Side-chain swaps in a minibinder against an acylphosphatase

The binder covers a patch formed by two helices, a loop and a short strand of an acylphosphatase from an uncultured Roseobacter species. The patch mixes nonpolar side chains, charged ones and exposed backbone, and the 81-residue binder faces it with its first two helices.

Target sequence: MTCGAILTLTGQLSAESALPWIHHRGQLLNLAGWVRREDDQTIRMALAGPEPLIEAMEIACSLGPGDVLVDTITRARHTFDEKPDTFVML

Starting binder sequence: SEAEERLVERILEEYRIYLEEMPGPFSEAHLERSRHNIGKLVRRMREAGVPEDVIEEAREMLLEMAEEQAERKAREQAAAQ

Predicted complex (target, then binder):
Amino acid sequence: MTCGAILTLTGQLSAESALPWIHHRGQLLNLAGWVRREDDQTIRMALAGPEPLIEAMEIACSLGPGDVLVDTITRARHTFDEKPDTFVML
Amino acid sequence: SEAEERLVERILEEYRIYLEEMPGPFSEAHLERSRHNIGKLVRRMREAGVPEDVIEEAREMLLEMAEEQAERKAREQAAAQ
């Protein structure tokens, strides 16, 4: 079992660059899991990795790229049955 | 505490990266958004239990970073085609 979290971003997230930006950031941090757009106001991701890097991702996503407005970010504990080894855009 | 110090350091580093990745030339809209985001970071430190005097020091550092980045972008804008 590894450290895991679900992050949910809410805000004005319709910019097409938002999901690729988040995906790239997670790869730079060597996190595993997935990221998915729910709608124009919501992006959700599941992260597996060391707690300090998940925290860094949470902080980075709360700021977001310059062309979006992230209103809120929430975090919930998530348990992976098997540690993922890649970070995929769904 | 040690955990609080690590959180503050991470916040400063992530804000530095955010400012470096900000696209395009200087604009008042980007500066306003940068300052708005400092509020989010202050709230995160407060929720984590960071003492208020440490939060205020960190807030001043974040504001200085945003102002310095705005000055750099203005200089780059004056030099660019």

Every structure and every effect on binding described here is computed, not measured. Each variant is built on the current lead, the best design so far, and compared with it.

The first swap, E14D, shortens the binder's Glu14, which sits in helix 1, forms a salt bridge with target Arg25 and rests against target Ala56 and Ile59. The predicted hold on the target is much looser. Asp14 keeps the salt bridge and the Ile59 contact, but loses Ala56, and binder Tyr15 comes away from target Leu63. With the charge preserved, the likely problem is the shorter reach.

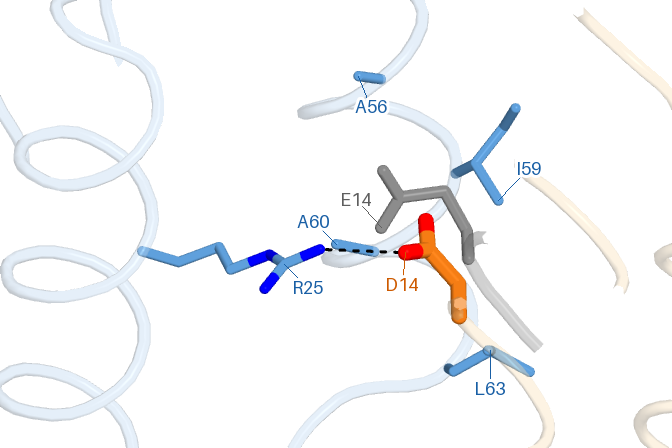
E14D near target Arg25, Ala56 and Ile59, with the old side chain in gray, the new one in orange and target residues in blue. In every panel, a dashed line is a polar contact in that particular model; some don't hold up in repeat predictions, and the text doesn't count them.

The next variant combines L7Y, I11A and I17E in helix 1. Binder Leu7 lies against target Glu55, Ile11 against Ile59, and Ile17 just grazes Arg25. Carrying these swaps, the binder is expected to attach far less firmly, and it has no reliable modelled placement. Removing nonpolar bulk over Ile59 or crowding Glu55 could be responsible, but the effects cannot be separated.

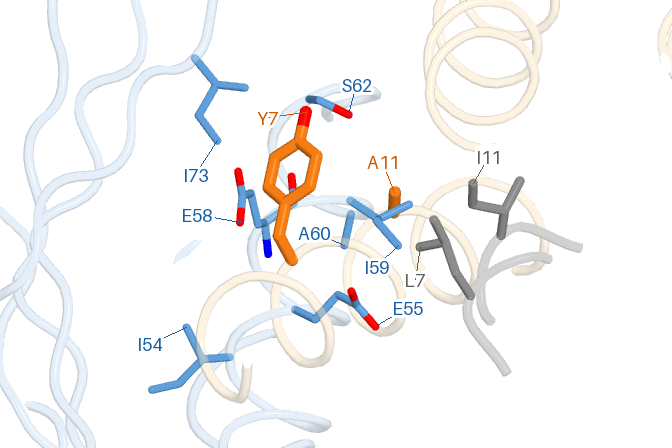
L7Y and I11A, laid onto the earlier pose, near target Glu55, Glu58 and Ile59.

E4L, R10Y and Y15F also fall in helix 1. Binder Glu4 has no lasting target contact, Arg10 lies across target Ala56 and Ile59, and Tyr15 meets Leu63. The predicted binding call is a loss. Leu4 stays clear of the target, Tyr10 settles on Pro52 instead, as does binder Arg6, and Phe15 only brushes Leu63. Thinner coverage of Ile59 and Leu63 may explain the result.

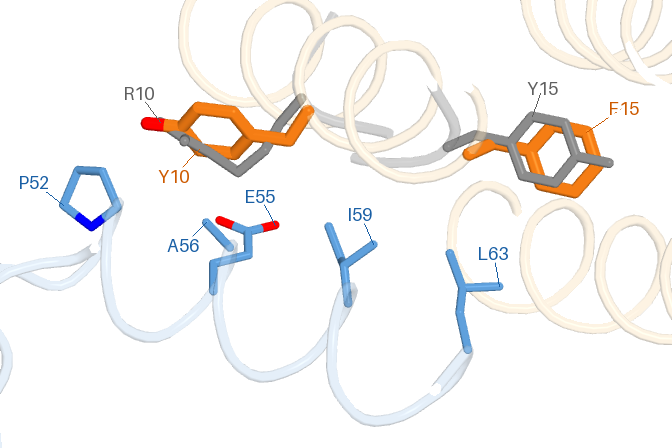
R10Y and Y15F near target Pro52, Ala56, Ile59 and Leu63.

Y15S removes the binder's aromatic ring that rests on target Leu63. The modelled hold is much looser, and no trustworthy pose emerges. Serine is small and polar, so it probably cannot shield the leucine from water as the ring does.

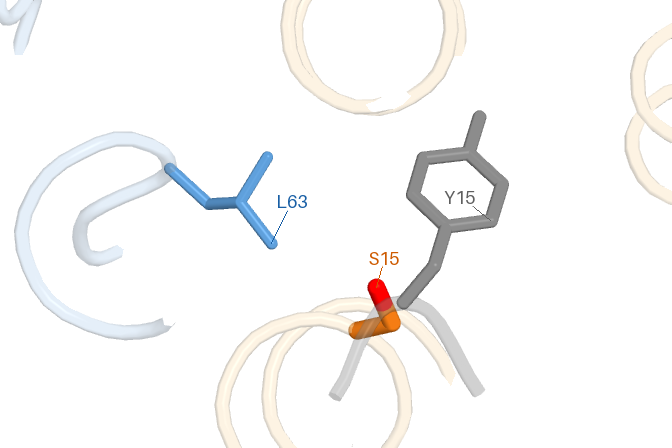
Y15S, laid onto the earlier pose, beside target Leu63.

A29R puts a long, positive side chain in helix 2, where binder Ala29 makes no consistent contact. The binder is predicted to attach with about equal firmness. Arg29 finds no steady partner either, so the position seems to lie outside the interface. The starting design remains the current lead.

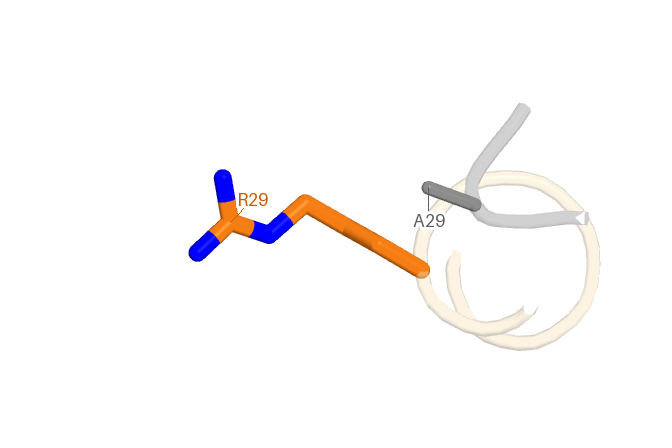
A29R, with no target residue close enough to be drawn.

R10K, P23F and H36Q come together. Binder Arg10 covers target Ala56 and Ile59, Pro23 in the loop skims Gly66, and His36 in helix 2 skims Leu69. The computed call is a large loss. None of the new side chains holds a contact, and the binder shifts, with its Arg44 gaining a salt bridge to target Glu55. That ion pair evidently does not make up for the rest, though no single swap can be blamed.

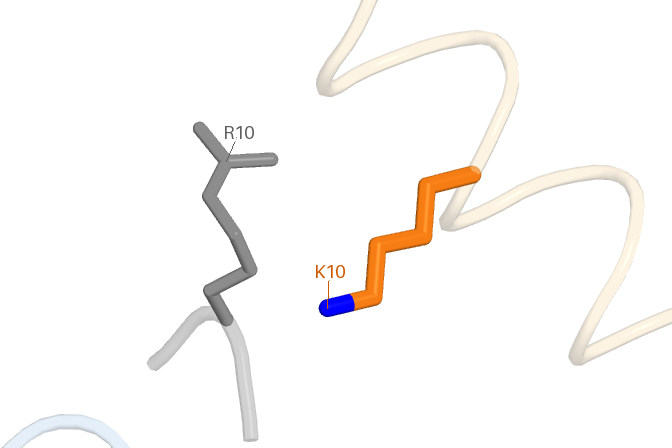
R10K, with the old binder laid onto the new pose and no target residue close enough to be drawn.

Another variant joins E4L, I17R and R33E. Binder Glu4 is free of the target, Ile17 grazes target Arg25, and Arg33 in helix 2 lightly touches Gly66, Val68 and Leu69. The predicted hold is looser. Leu4 remains free, Glu33 brushes only Gly66, and Arg17 presses against Arg25. Repulsion between the arginines is a plausible cause, as is the reduced reach at position 33.

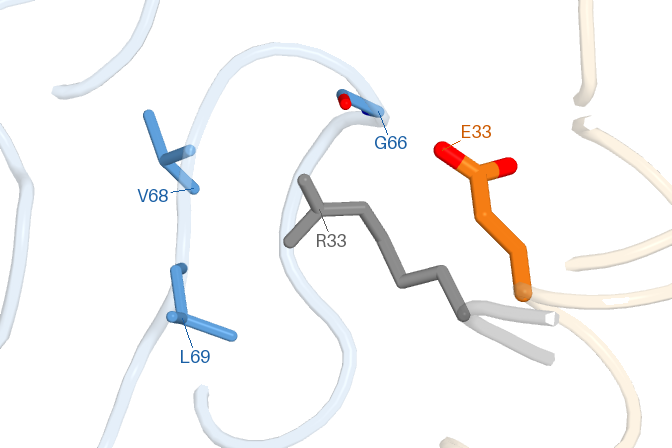
R33E near target Gly66, Val68 and Leu69.

R10Q on its own replaces the binder arginine lying over target Ala56 and Ile59. The binder is expected to attach less firmly. Gln10 makes a hydrogen bond to the backbone of target Pro52 but leaves both former partners. This suggests that covering those nonpolar side chains is worth more than an added polar bond.

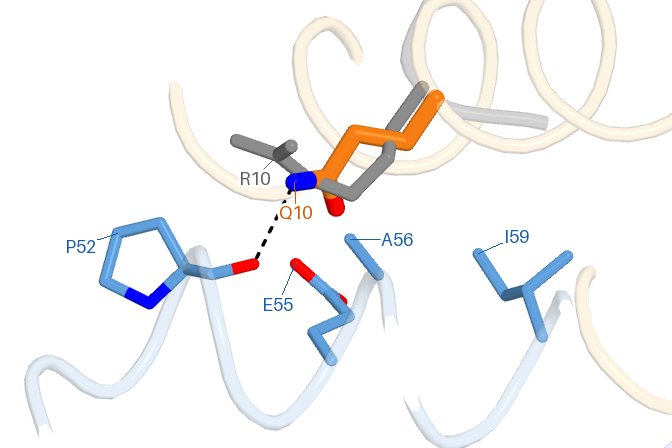
R10Q near target Pro52, Ala56 and Ile59.

I17Q makes a polar residue of binder Ile17, which only just reaches target Arg25. The predicted call is a loss. Gln17 touches Arg25 just as lightly, so the contacts do not explain the difference.

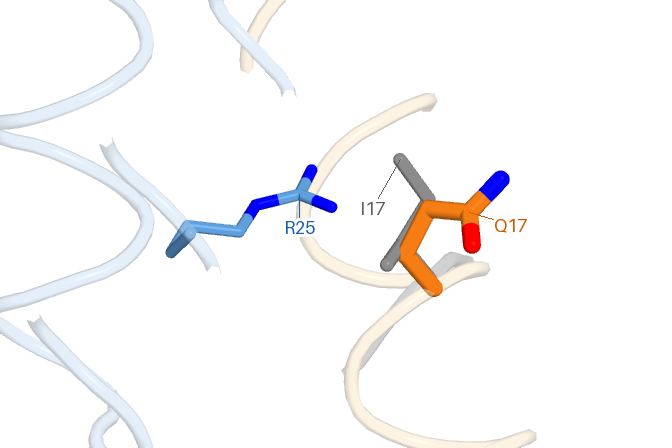
I17Q beside target Arg25.

I17V, E21D and R44E arrive as a set. Binder Ile17 grazes target Arg25, Glu21 hydrogen-bonds to Trp21, and Arg44 in helix 2 leans on Glu58 and Ile59 while forming a salt bridge with Glu58. The computed hold is far looser, with no dependable pose. Glu44 would face a like charge at Glu58, and Asp21 might fall short of Trp21, but neither idea is tested alone.

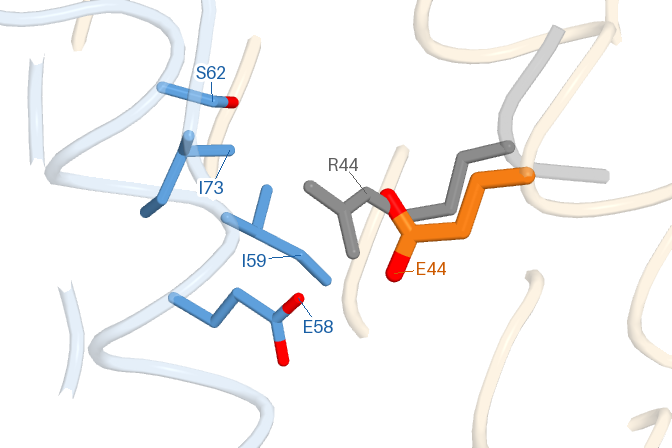
R44E near target Glu58, Ile59 and Ser62.

K40R keeps the positive charge of binder Lys40 in helix 2, which hydrogen-bonds to the backbone of target Ser62 and Val70. Carrying it, the binder is predicted to attach less firmly. Arg40 retains those bonds and also rests on Val70, so the contacts show no obvious fault. Perhaps lysine's compact amino group fits among the backbone oxygens better than a broad guanidinium group.

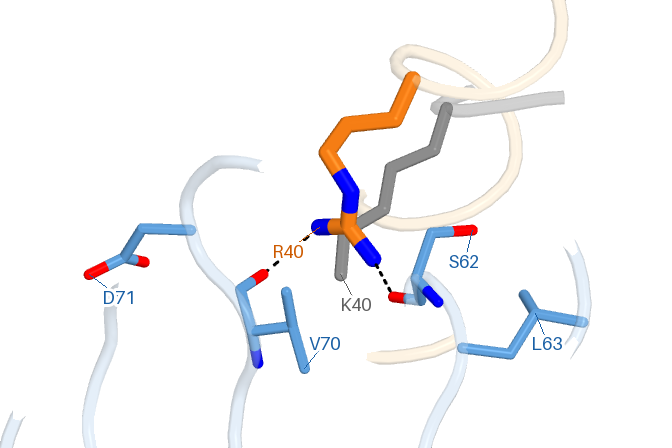
K40R near target Ser62, Leu63 and Val70.

R10I places a branched, nonpolar residue where binder Arg10 lies over target Ala56 and Ile59. The predicted call is a gain, and this variant becomes the current lead. Ile10 keeps both partners and adds Pro52 and Glu55. Binder Arg6 also comes to rest on Pro52, while Arg44 leaves Ile59. Arginine was probably useful here for its hydrocarbon stem, and isoleucine fills the spot without bringing a charge, covering the residues that glutamine and tyrosine miss.

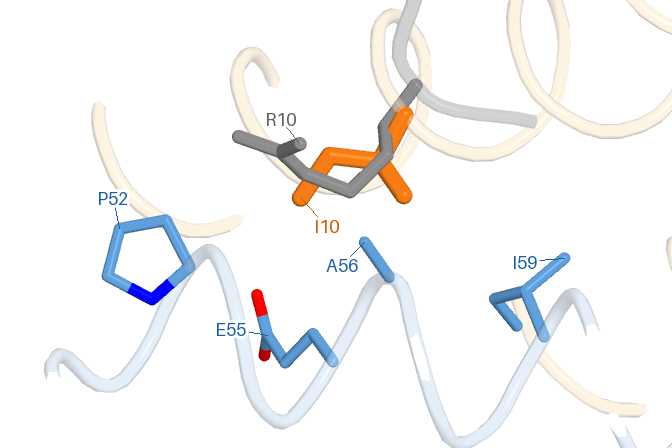
R10I near target Pro52, Glu55, Ala56 and Ile59.

A29R is now applied to the Ile10 lead, in which binder Ala29 still has no steady partner. The modelled hold is neither appreciably tighter nor looser. Arg29 merely brushes target Gly66, apparently too little to matter, and the swap is not kept.

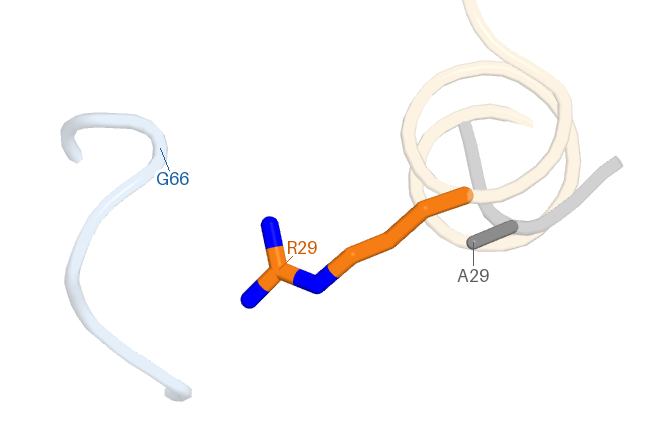
A29R beside target Gly66.

R6G, E14P and I17M all alter helix 1. Binder Arg6 rests on target Pro52, Glu14 pairs with Arg25 and covers Ala56 and Ile59, and Ile17 grazes Arg25. The binder is expected to attach far less firmly. It adopts a different pose in which none of the new residues keeps a contact. Glycine is flexible and proline cannot donate a backbone hydrogen bond, so the helix itself may suffer along with its contacts.

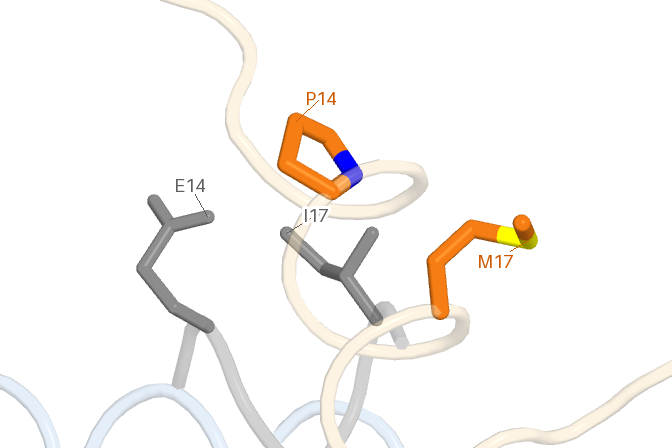
E14P and I17M, with the old binder laid onto the new pose and no target residue close enough to be drawn.

E21L replaces binder Glu21, which in the current lead touches target Trp21 only faintly. The computed call is a loss. Leu21 makes no lasting contact. Leucine cannot accept a hydrogen bond from the tryptophan, as Glu21 does in the starting design, and it drops a negative charge near target Arg25. Either could matter.

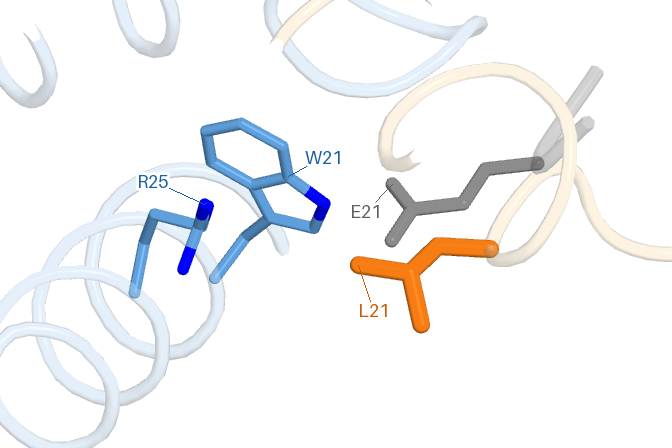
E21L near target Trp21 and Arg25.

M22L, H36F and A66L change the binder's loop, helix 2 and helix 3, respectively. None of the old residues has a steady target contact in the current lead. The predicted hold is tighter, and all three swaps join R10I in the new lead. Phe36 lies against target Leu69, Leu22 skims Gly66, and Leu66 stays away from the target. Binder Leu7 also gains contact with target Ile59. A nonpolar ring on Leu69 is an appealing explanation, but the credit belongs to the set.

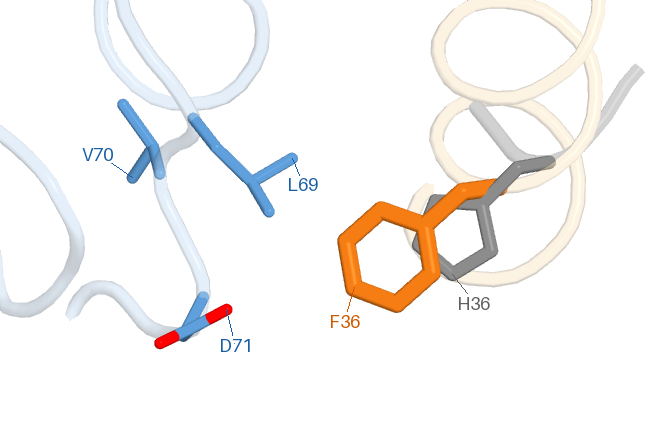
H36F near target Leu69, Val70 and Asp71.

E14Q, A29R and M61R follow. Binder Glu14 forms its salt bridge with target Arg25 and rests on Ile59, while Ala29 and helix 3's Met61 have no steady partners. The binder is predicted to attach about as firmly as before, so the lead stands. Gln14 keeps Ile59 but loses the salt bridge, and neither arginine engages the target. Alongside E14D, this suggests that length matters more than negative charge at position 14, although the accompanying swaps could mask a cost.

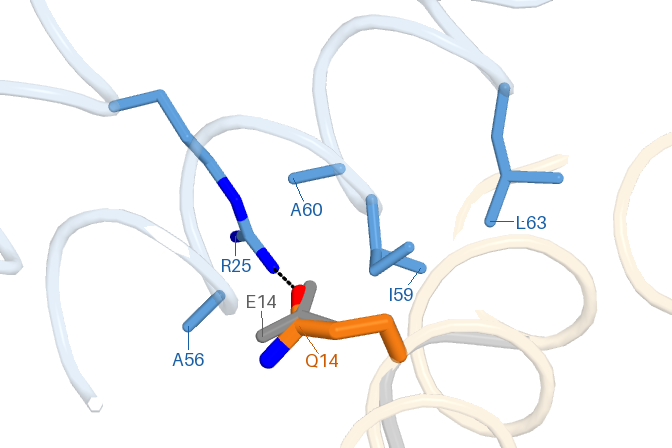
E14Q near target Arg25, Ala56 and Ile59.

L22H changes the binder's loop leucine that skims target Gly66. The predicted call is essentially no change, and the lead keeps Leu22. His22 has no steady contact, while target Ile59 gains binder Leu41 and loses Leu7. Leucine at position 22 therefore seems unlikely to be essential to the earlier gain.

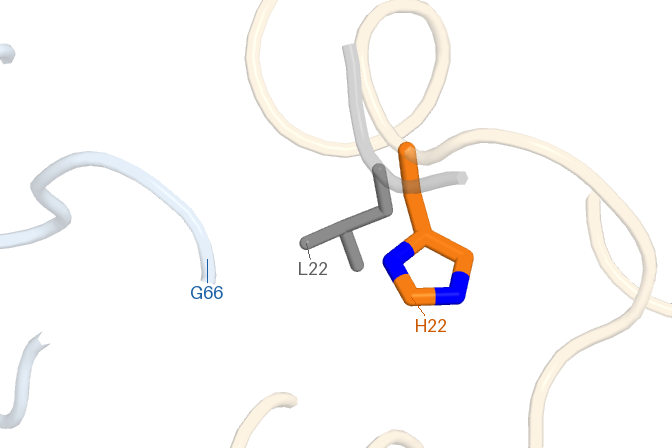
L22H beside target Gly66.

R6I, E14K and E21R rearrange the charges along helix 1. Binder Arg6 rests on target Pro52 and pairs with Glu55, Glu14 pairs with Arg25 and touches Ile59, and Glu21 hydrogen-bonds to Trp21 in this lead. The computed hold is far looser, and the binder has no reliable placement. The set removes the partner of Glu55 and brings positive charges toward Arg25, which probably repels them, though individual effects are unknown.

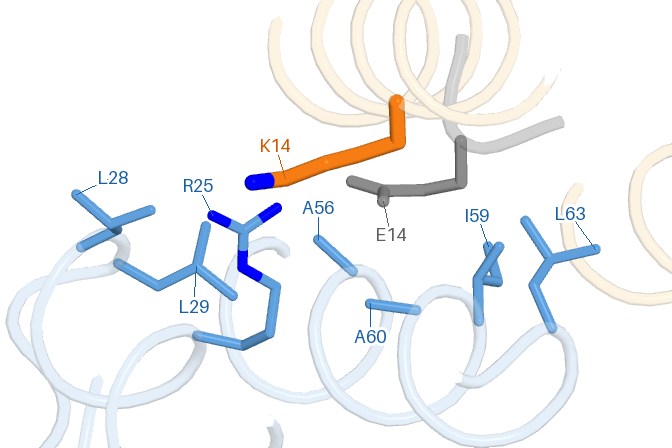
E14K near target Arg25, Ala56 and Ile59.

The best design overall carries R10I, M22L, H36F and A66L. It is predicted to bind far better than the starting design, and its interface is modelled with confidence.

Final binder sequence: SEAEERLVEIILEEYRIYLEELPGPFSEAHLERSRFNIGKLVRRMREAGVPEDVIEEAREMLLEMLEEQAERKAREQAAAQ

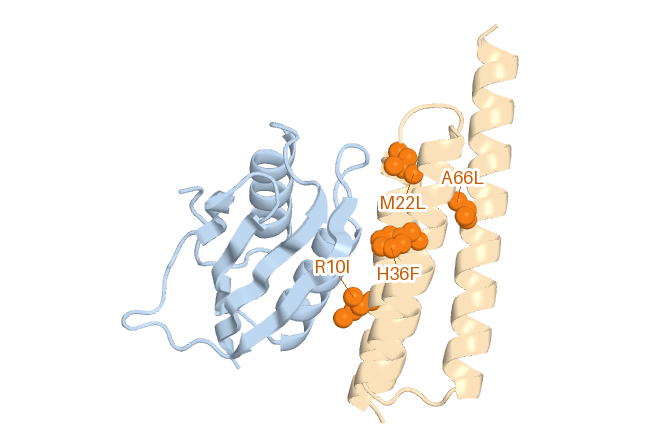
The final complex, with the target in pale blue, the binder in pale orange and the side chains that differ from the start as orange spheres.

For this target, the predictions favor a nonpolar center built around its Ile59 and Leu63. Binder Leu7, Ile10 and Ile11 cover Ile59, with Ile10 also reaching Ala56, while Tyr15, Tyr18, Asn37 and Leu41 surround Leu63. Single swaps support a branched nonpolar residue at position 10 and a large ring at 15. Phe36 extends the coverage to target Leu69, although its benefit is seen only in combination.

Around that center, the favored side chains complement the target's charges and backbone. Binder Arg6 and Arg44 pair with target Glu55, and Arg44 also with Glu58. Lys40 bonds to the backbone of Ser62 and Val70 and is preferred to arginine, while Arg33 bonds to that of Gly66. Position 14 appears to need the length of glutamate or glutamine, Glu21 suits target Trp21, and position 17 fares better as isoleucine than as glutamine. Binder positions 22 and 29 tolerate the changes tried.

The predictions argue against shortening positions 14 or 15 and against trading nonpolar coverage at 10 for a hydrogen bond. On the weaker evidence of combined swaps, they also discourage positive charges facing target Arg25, a negative charge facing target Glu58, and glycine or proline within the binder's first helix.